# A nanobody against an alpha/beta hydrolase

A serine in the glycine-flanked motif typical of its family lay within this site, alongside helices rich in hydrophobic residues and lysines. The target was an alpha/beta hydrolase family protein from Actinomycetota.

Target sequence: MVIHDINQNKREVILLIHPMNFSGKMMMDSMAKELGCEYLYIVPDLSGHGEAKDDPYVSTAEEAATLAHYLKEHDLCTIKLAFGASLGGGVLFELLQDQSLHFQKLFFEGTSFCEQAGLLSKMLEHVFLSKQKKARQDPKPLIDKVAKRYGIYANMLFDTLVTMDKQSIKNIVYDCGHIRLPHLSEDTKQDTIFSYGDKNLNVGHARRSIKKHYPRKN

Starting nanobody: QVQLQESGGGLVQPGGSLRLSCAASGFTDPPEGMSWVRQAPGEGREWVSYINWEGDFIYYADSVKGRFTIARDNVKNTLYLLMDSLKSDDTAVYYCARIIAVEVFAGYALEVDVWGQGTQVTVSS

Predicted starting complex, target first:
Amino acid sequence: MVIHDINQNKREVILLIHPMNFSGKMMMDSMAKELGCEYLYIVPDLSGHGEAKDDPYVSTAEEAATLAHYLKEHDLCTIKLAFGASLGGGVLFELLQDQSLHFQKLFFEGTSFCEQAGLLSKMLEHVFLSKQKKARQDPKPLIDKVAKRYGIYANMLFDTLVTMDKQSIKNIVYDCGHIRLPHLSEDTKQDTIFSYGDKNLNVGHARRSIKKHYPRKN
Amino acid sequence: QVQLQESGGGLVQPGGSLRLSCAASGFTDPPEGMSWVRQAPGEGREWVSYINWEGDFIYYADSVKGRFTIARDNVKNTLYLLMDSLKSDDTAVYYCARIIAVEVFAGYALEVDVWGQGTQVTVSS
């Protein structure tokens, strides 16, 4: 993991945790217009991503432990807003287990909370490994597709997609399908937002798990 | 226009067998794969089984492994679910689903682009 801090002279902390295949830079660039310049941004590159591309990914728990250590070491234990997308949402859930950290607002986008999504995890693992194998043999279709969607980030995203080791892919897909919901205080539950795309296969399972464990949350 | 139509459901005693069929039409491009999904009354949808388009990757939910068999007939464009050793817990509406892979955050997500109408399976003594 490589952790970036931006606007070190600011005191109010925003934590941004990227989805699989993204980087901290992409996360910051996508969010900067909406959040502004008045915050200290803490923006990790998760293991296997960005500047941490040579670090093997093991688990969301290990990523969260490294990030928690950094936050405590730098006296950044009160976080105004933490944002986690997909994989990054899984890391954020693990980070919530650390009782020495205080989160004022939480935002999860596209994060699976399906505690019994084993079949979907196996389907996704097969898709990622198959697409990676095809892209290594014939890179042009993937490069062209990524360039149309992500422009200047195309080479970075392509490099991440084709270079991530098989075990890191398996570990990430496994963790995304096996997220255990932490206990949240009533105040934290009221300040938590969950967002999903309408066609995501995990939406039904995620909404039911959220409703079961956090009965007054979206 | 892609369409999926299930058949072969019905009432069966515990320990019995059924074969579900899903007739597919209007495929212009191959999907990522096909799946069977079930929904019991008052419950959420449960993924039962999956077969990829090439047929070399098959997966079963633990609840049905060893009892159910998924198969696809490319000549008939028909997906099957052979259900043996049926239990009362297998009572549900069974849906055929066409699965595609879409790009999300420069990765992949799985989506159902077409659902069948469903066929009722009832396991009762």

All structures and binding outcomes here were computed, and none came from an assay. Numbering runs sequentially along each chain, without an antibody scheme. Each step made substitutions in the template, the best binder so far.

## Step 1: Glu54→Arg and Val104→Met

Glu54 in CDR2 grazed target Lys134, and Val104 in CDR3 had no stable contact. Modelling Glu54→Arg with Val104→Met suggested far poorer binding. No reliable pose emerged, so neither substitution could be singled out.

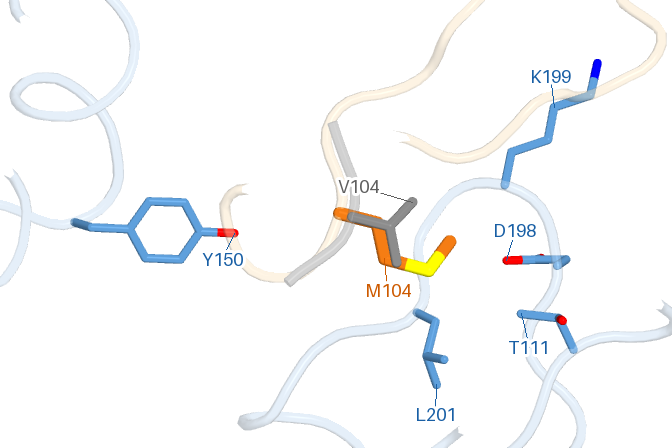
Val104→Met near target Tyr150 and Leu201, with the old side chain gray, the new one orange and target residues blue. Only one of the repeated predictions is pictured each time, with dashes for its possible hydrogen bonds; the text follows the consensus of the predictions, so the two can differ.

## Step 2: Phe105→Leu

Phe105 in CDR3 rested against target Pro19 and Phe22. The binder carrying Phe105→Leu roughly matched the template in predicted binding and was not adopted. Leucine kept Pro19, and a new backbone hydrogen bond to target Tyr150 perhaps offset losing Phe22.

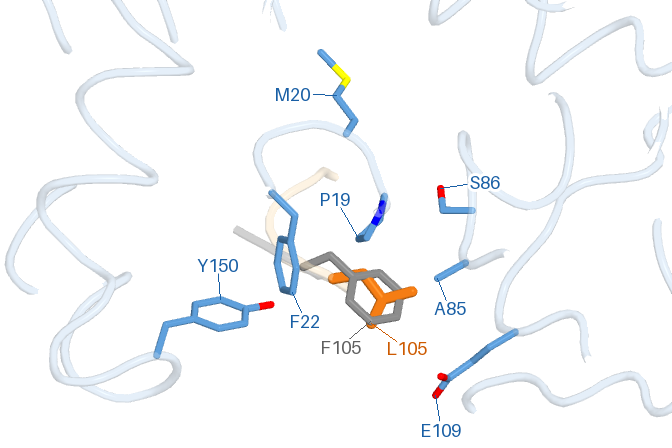
Phe105→Leu with target Pro19, Phe22 and Tyr150.

## Step 3: Phe57→Thr

Phe57 in CDR2 lay against target His126. Phe57→Thr seemed to hurt predicted binding. Threonine still touched His126 and hydrogen-bonded to it, but the pose shifted, suggesting that the ring had helped seat the binder.

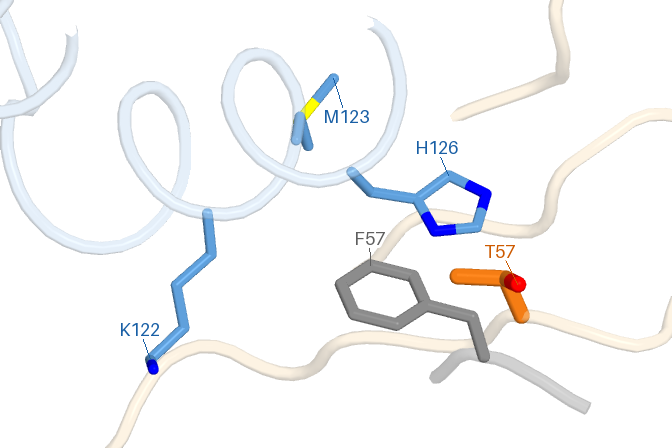
Phe57→Thr beside target His126.

## Step 4: Tyr59→Glu

Tyr59 in CDR2 contacted target Leu119 and Lys122. With Tyr59→Glu, predicted binding rose, and the variant became the template. Glutamate kept both contacts and added a salt bridge to Lys122. This probably helped, particularly as the binder's own Lys65 now lay near that positive charge.

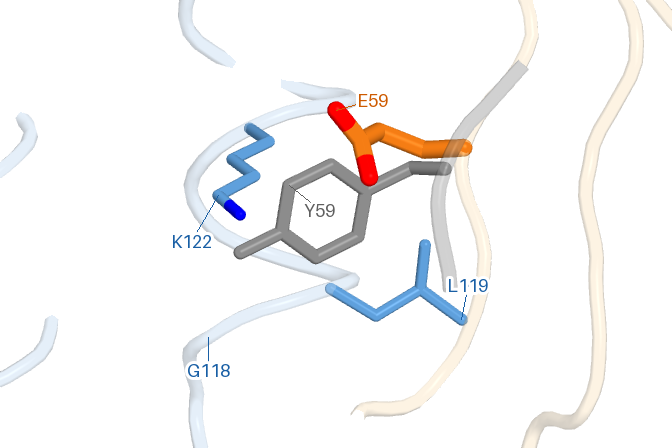
Tyr59→Glu with target Leu119 and Lys122.

## Step 5: Glu32→Gly

Glu32 in CDR1 touched target Val127 and formed a salt bridge with Lys131. Evaluating Glu32→Gly suggested far poorer modelled binding. Glycine made no lasting contact, and a bridge between binder Glu54 and target Lys134 also vanished. This template seemingly depended on those charge pairs.

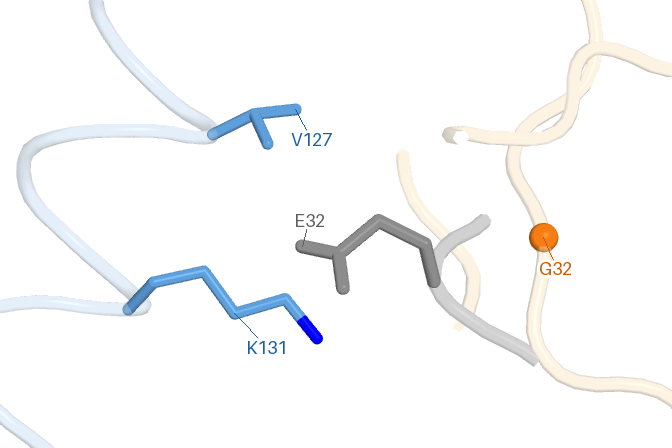
Glu32→Gly with target Val127 and Lys131.

## Step 6: Phe57→Tyr

Phe57 now touched target Lys122 and His126. The Phe57→Tyr variant was predicted to bind about as well as the template, which was retained. Tyrosine kept His126 and hydrogen-bonded to the Lys122 backbone, but binder Glu59 lost its salt bridge, possibly an even exchange.

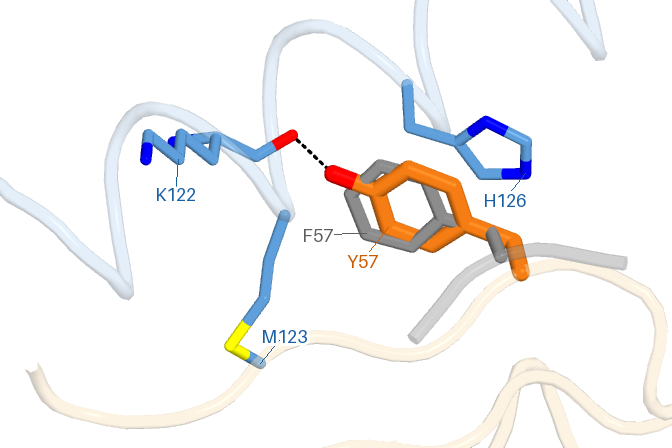
Phe57→Tyr with target Lys122 and His126.

## Step 7: Phe57→Arg and Glu59→Ala

Phe57 met target Lys122 and His126, while Glu59 touched Leu119 and paired with Lys122. Together, Phe57→Arg and Glu59→Ala appeared to weaken computed binding. Arginine retained only His126, alanine touched Lys122 without a bridge, and binder Asn52 lost its hydrogen bond to His126. Losing the ring, the acid or both may have been responsible.

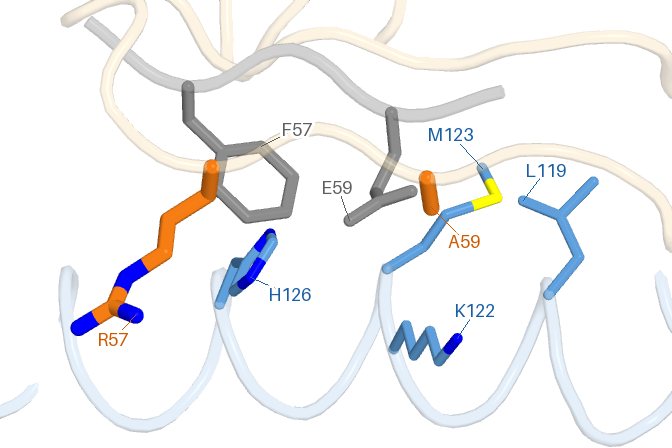
Phe57→Arg and Glu59→Ala with target Leu119, Lys122 and His126.

## Step 8: Tyr50→Leu, Ala101→Val and Glu111→Arg

Tyr50 in CDR2 contacted target Met123. In CDR3, Ala101 brushed target Val127 and Lys131, and Glu111 touched Lys199. With Tyr50→Leu, Ala101→Val and Glu111→Arg, predicted binding went up, and all three were carried forward.

Leu50 reached target Leu119 as well as Met123, Val101 settled against Val127, and Arg111 had no stable partner. Binder Leu110 gained target Leu120, while binder Glu32 lost its bridge to Lys131. A closer hydrophobic fit along the helix plausibly explained the gain, although no substitution was tested alone.

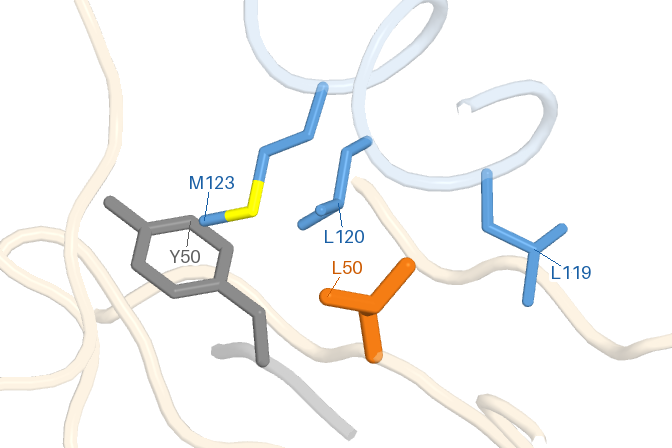
Tyr50→Leu with target Leu119, Leu120 and Met123.

## Step 9: Leu50→Tyr, Tyr108→Leu and Leu110→Pro

Leu50 touched target Leu119 and Met123. In CDR3, Tyr108 covered target Val127, Phe128 and Lys131, and Leu110 covered Leu120, Met123 and Leu124. Modelling Leu50→Tyr, Tyr108→Leu and Leu110→Pro suggested poorer binding. In a shifted pose, Tyr50 lost target Leu119, Leu108 merely grazed Leu124, and Pro110 exchanged Leu120 for Leu201. Thinner coverage of the helix was the likely collective cost.

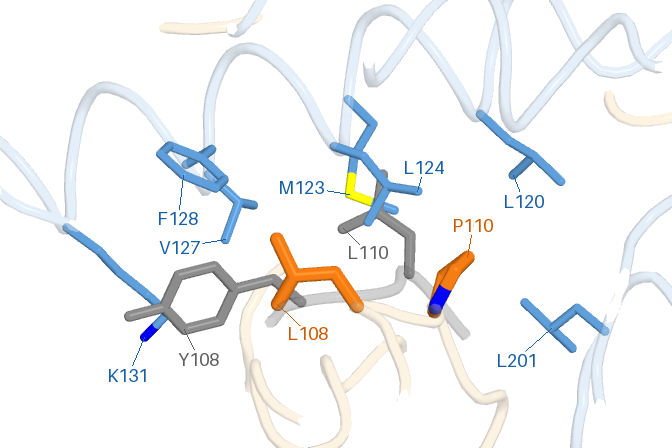
Tyr108→Leu and Leu110→Pro with target Leu120, Leu124, Phe128 and Leu201.

## Step 10: Glu54→Asp and Tyr108→Arg

Glu54 had no persistent contact, whereas Tyr108 lay on target Val127, Phe128 and Lys131. The binder carrying Glu54→Asp and Tyr108→Arg fell below the template in predicted binding. The pose moved, with Asp54 skimming target Lys134 and Arg108 meeting Leu201. Arginine may have suited the ring's largely hydrophobic patch poorly, though its effect was not isolated.

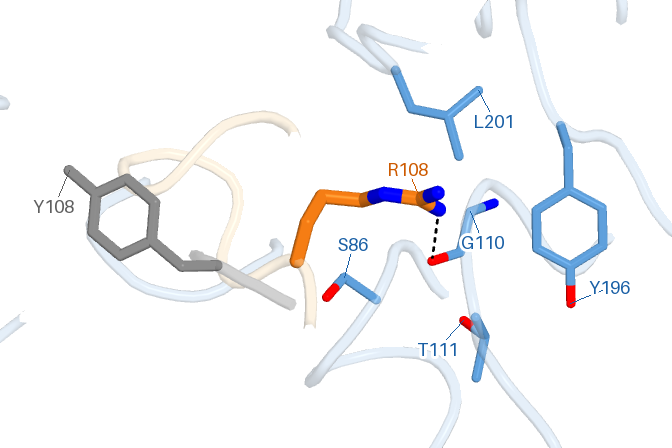
Tyr108→Arg near target Ser86 and Leu201, with the old binder laid onto the new pose.

## Step 11: Leu110→Ala

Leu110 nestled against target Leu120, Met123 and Leu124. Leu110→Ala seemed to hurt modelled binding. Alanine gained a backbone hydrogen bond to target Gln116 but kept only Leu120, presumably being too short to span the hydrophobic patch.

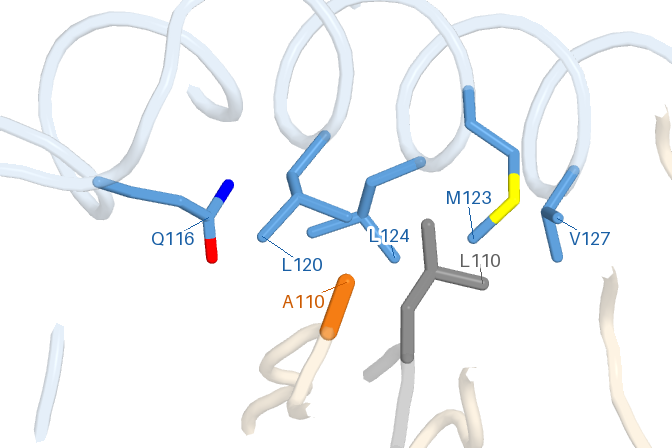
Leu110→Ala with target Gln116, Leu120, Met123 and Leu124.

## Step 12: Phe57→Tyr

In this template, Phe57 touched target Lys122, Met123 and His126. With Phe57→Tyr, predicted binding stayed about level, and phenylalanine remained. Again a hydrogen bond to the Lys122 backbone appeared as binder Glu59's salt bridge disappeared, and the two perhaps cancelled.

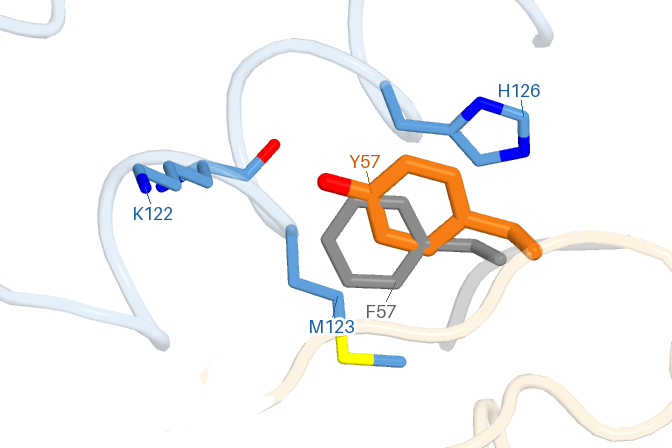
Phe57→Tyr with target Lys122, Met123 and His126.

## Step 13: Glu32→Gly and Tyr108→Trp

Glu32 touched target Met123 and Val127, and Tyr108 touched Val127, Phe128 and Lys131. Modelling Glu32→Gly with Tyr108→Trp suggested better binding, and both entered the template.

Tryptophan kept tyrosine's partners and reached target Leu161. Gly32 only brushed Met123, and binder Asp56 gained a hydrogen bond to target His126. The larger ring may have filled the patch better, while Glu32, already without its salt bridge, may have been more dispensable than in step 5. Their contributions were not separated.

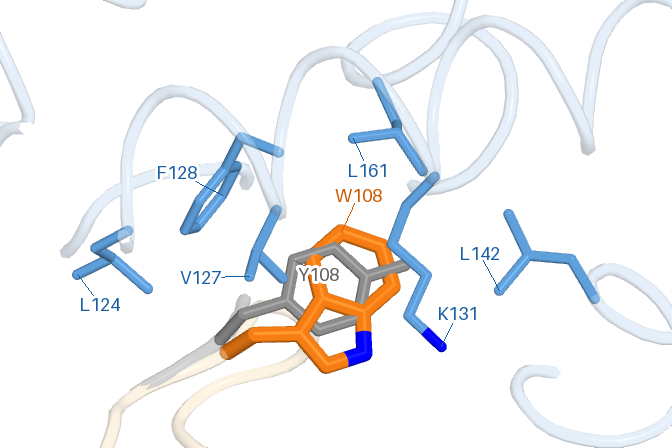
Tyr108→Trp with target Val127, Phe128, Lys131 and Leu161.

## Step 14: Glu103→Asp

Glu103 in CDR3 lay along target Lys145 and formed a salt bridge with it. The Glu103→Asp variant underperformed the template in computed binding. The shorter acid preserved the bridge but lost the packing, suggesting that reach mattered alongside charge.

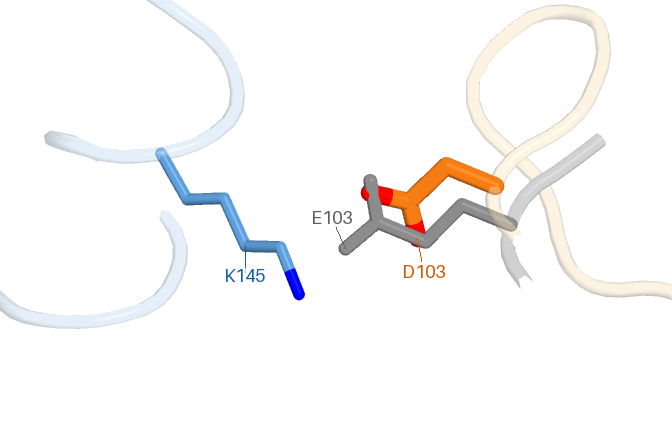
Glu103→Asp beside target Lys145.

## Step 15: Glu59→Trp

Glu59 touched target Lys122 and paired with its charge. Glu59→Trp appeared to impair predicted binding. Tryptophan rested on target Leu119 instead, probably an inadequate return for abandoning the lysine.

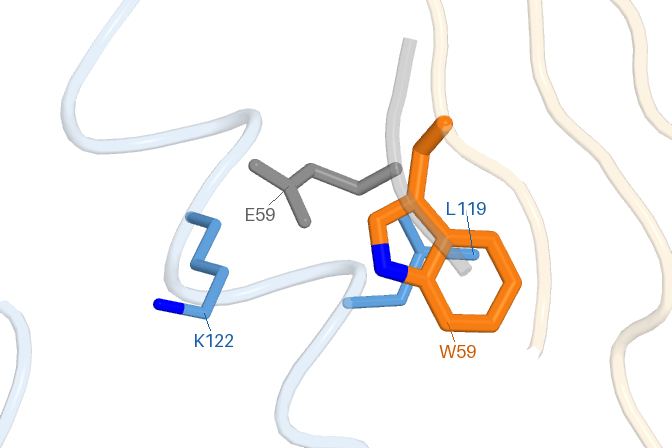
Glu59→Trp with target Leu119 and Lys122.

## Step 16: Ala106→Arg

Ala106 in CDR3 fitted against target Tyr150 and Leu157, its backbone hydrogen-bonding to Asn21 and Tyr150. With Ala106→Arg, predicted binding fell sharply. Arginine touched target Pro19 and Phe22 and formed a salt bridge with Glu109, but the hydrogen bonds vanished and binder Phe105 lost target Pro19 and Ser86. The bulky side chain likely unseated the loop.

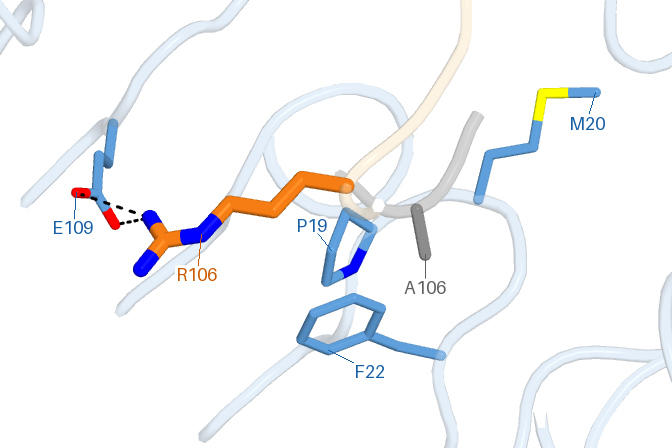
Ala106→Arg near target Pro19, Phe22 and Glu109, with the old binder laid onto the new pose.

## Step 17: Ile99→Leu and Arg111→Gly

Ile99 in CDR3 contacted target Met123, while Arg111 had no settled partner. Modelling Ile99→Leu with Arg111→Gly suggested poorer binding. Leucine still touched Met123 and glycine remained unengaged, so their contacts did not explain the decline, although binder Asp56 lost its hydrogen bond to target His126.

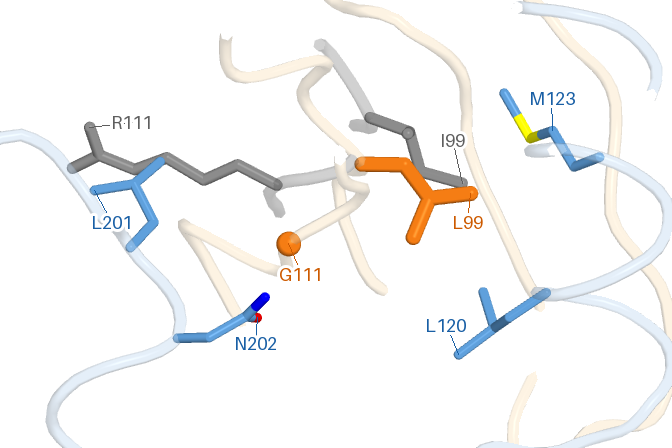
Ile99→Leu and Arg111→Gly with target Met123 and Leu201.

## The resulting design

The best design came from step 13 and carried Glu32→Gly, Tyr50→Leu, Tyr59→Glu, Ala101→Val, Tyr108→Trp and Glu111→Arg. It was predicted to bind far better than the starting nanobody, through a confidently modelled interface.

Final sequence: QVQLQESGGGLVQPGGSLRLSCAASGFTDPPGGMSWVRQAPGEGREWVSLINWEGDFIEYADSVKGRFTIARDNVKNTLYLLMDSLKSDDTAVYYCARIIVVEVFAGWALRVDVWGQGTQVTVSS

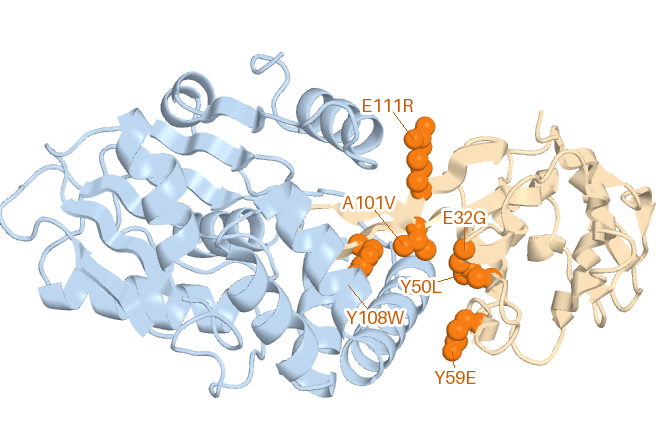
The final complex, with the target pale blue, the binder pale orange and side chains that differ from the start as orange spheres.

## What the target asked of a binder

The predictions favored broad hydrophobic coverage of the target helix from Leu119 to Phe128, supplied by binder Trp47, Leu50, Ile99, Val101, Leu110 and a large aromatic at 108. On that helix's polar side, they favored phenylalanine or tyrosine at binder position 57, with Asn52 and Asp56 hydrogen-bonding to target His126. Glutamates at 59 and 103 suited target Lys122 and Lys145. Near target Ser86, binder position 105 accepted phenylalanine or leucine, while the small Ala106 allowed backbone hydrogen bonds.

The predictions disfavored arginine at 106, tryptophan at 59, shorter side chains at 57, 103 or 110, and removing Glu32 while it still paired with target Lys131. A new polar bond did not appear to repay the loss of a well-fitted contact.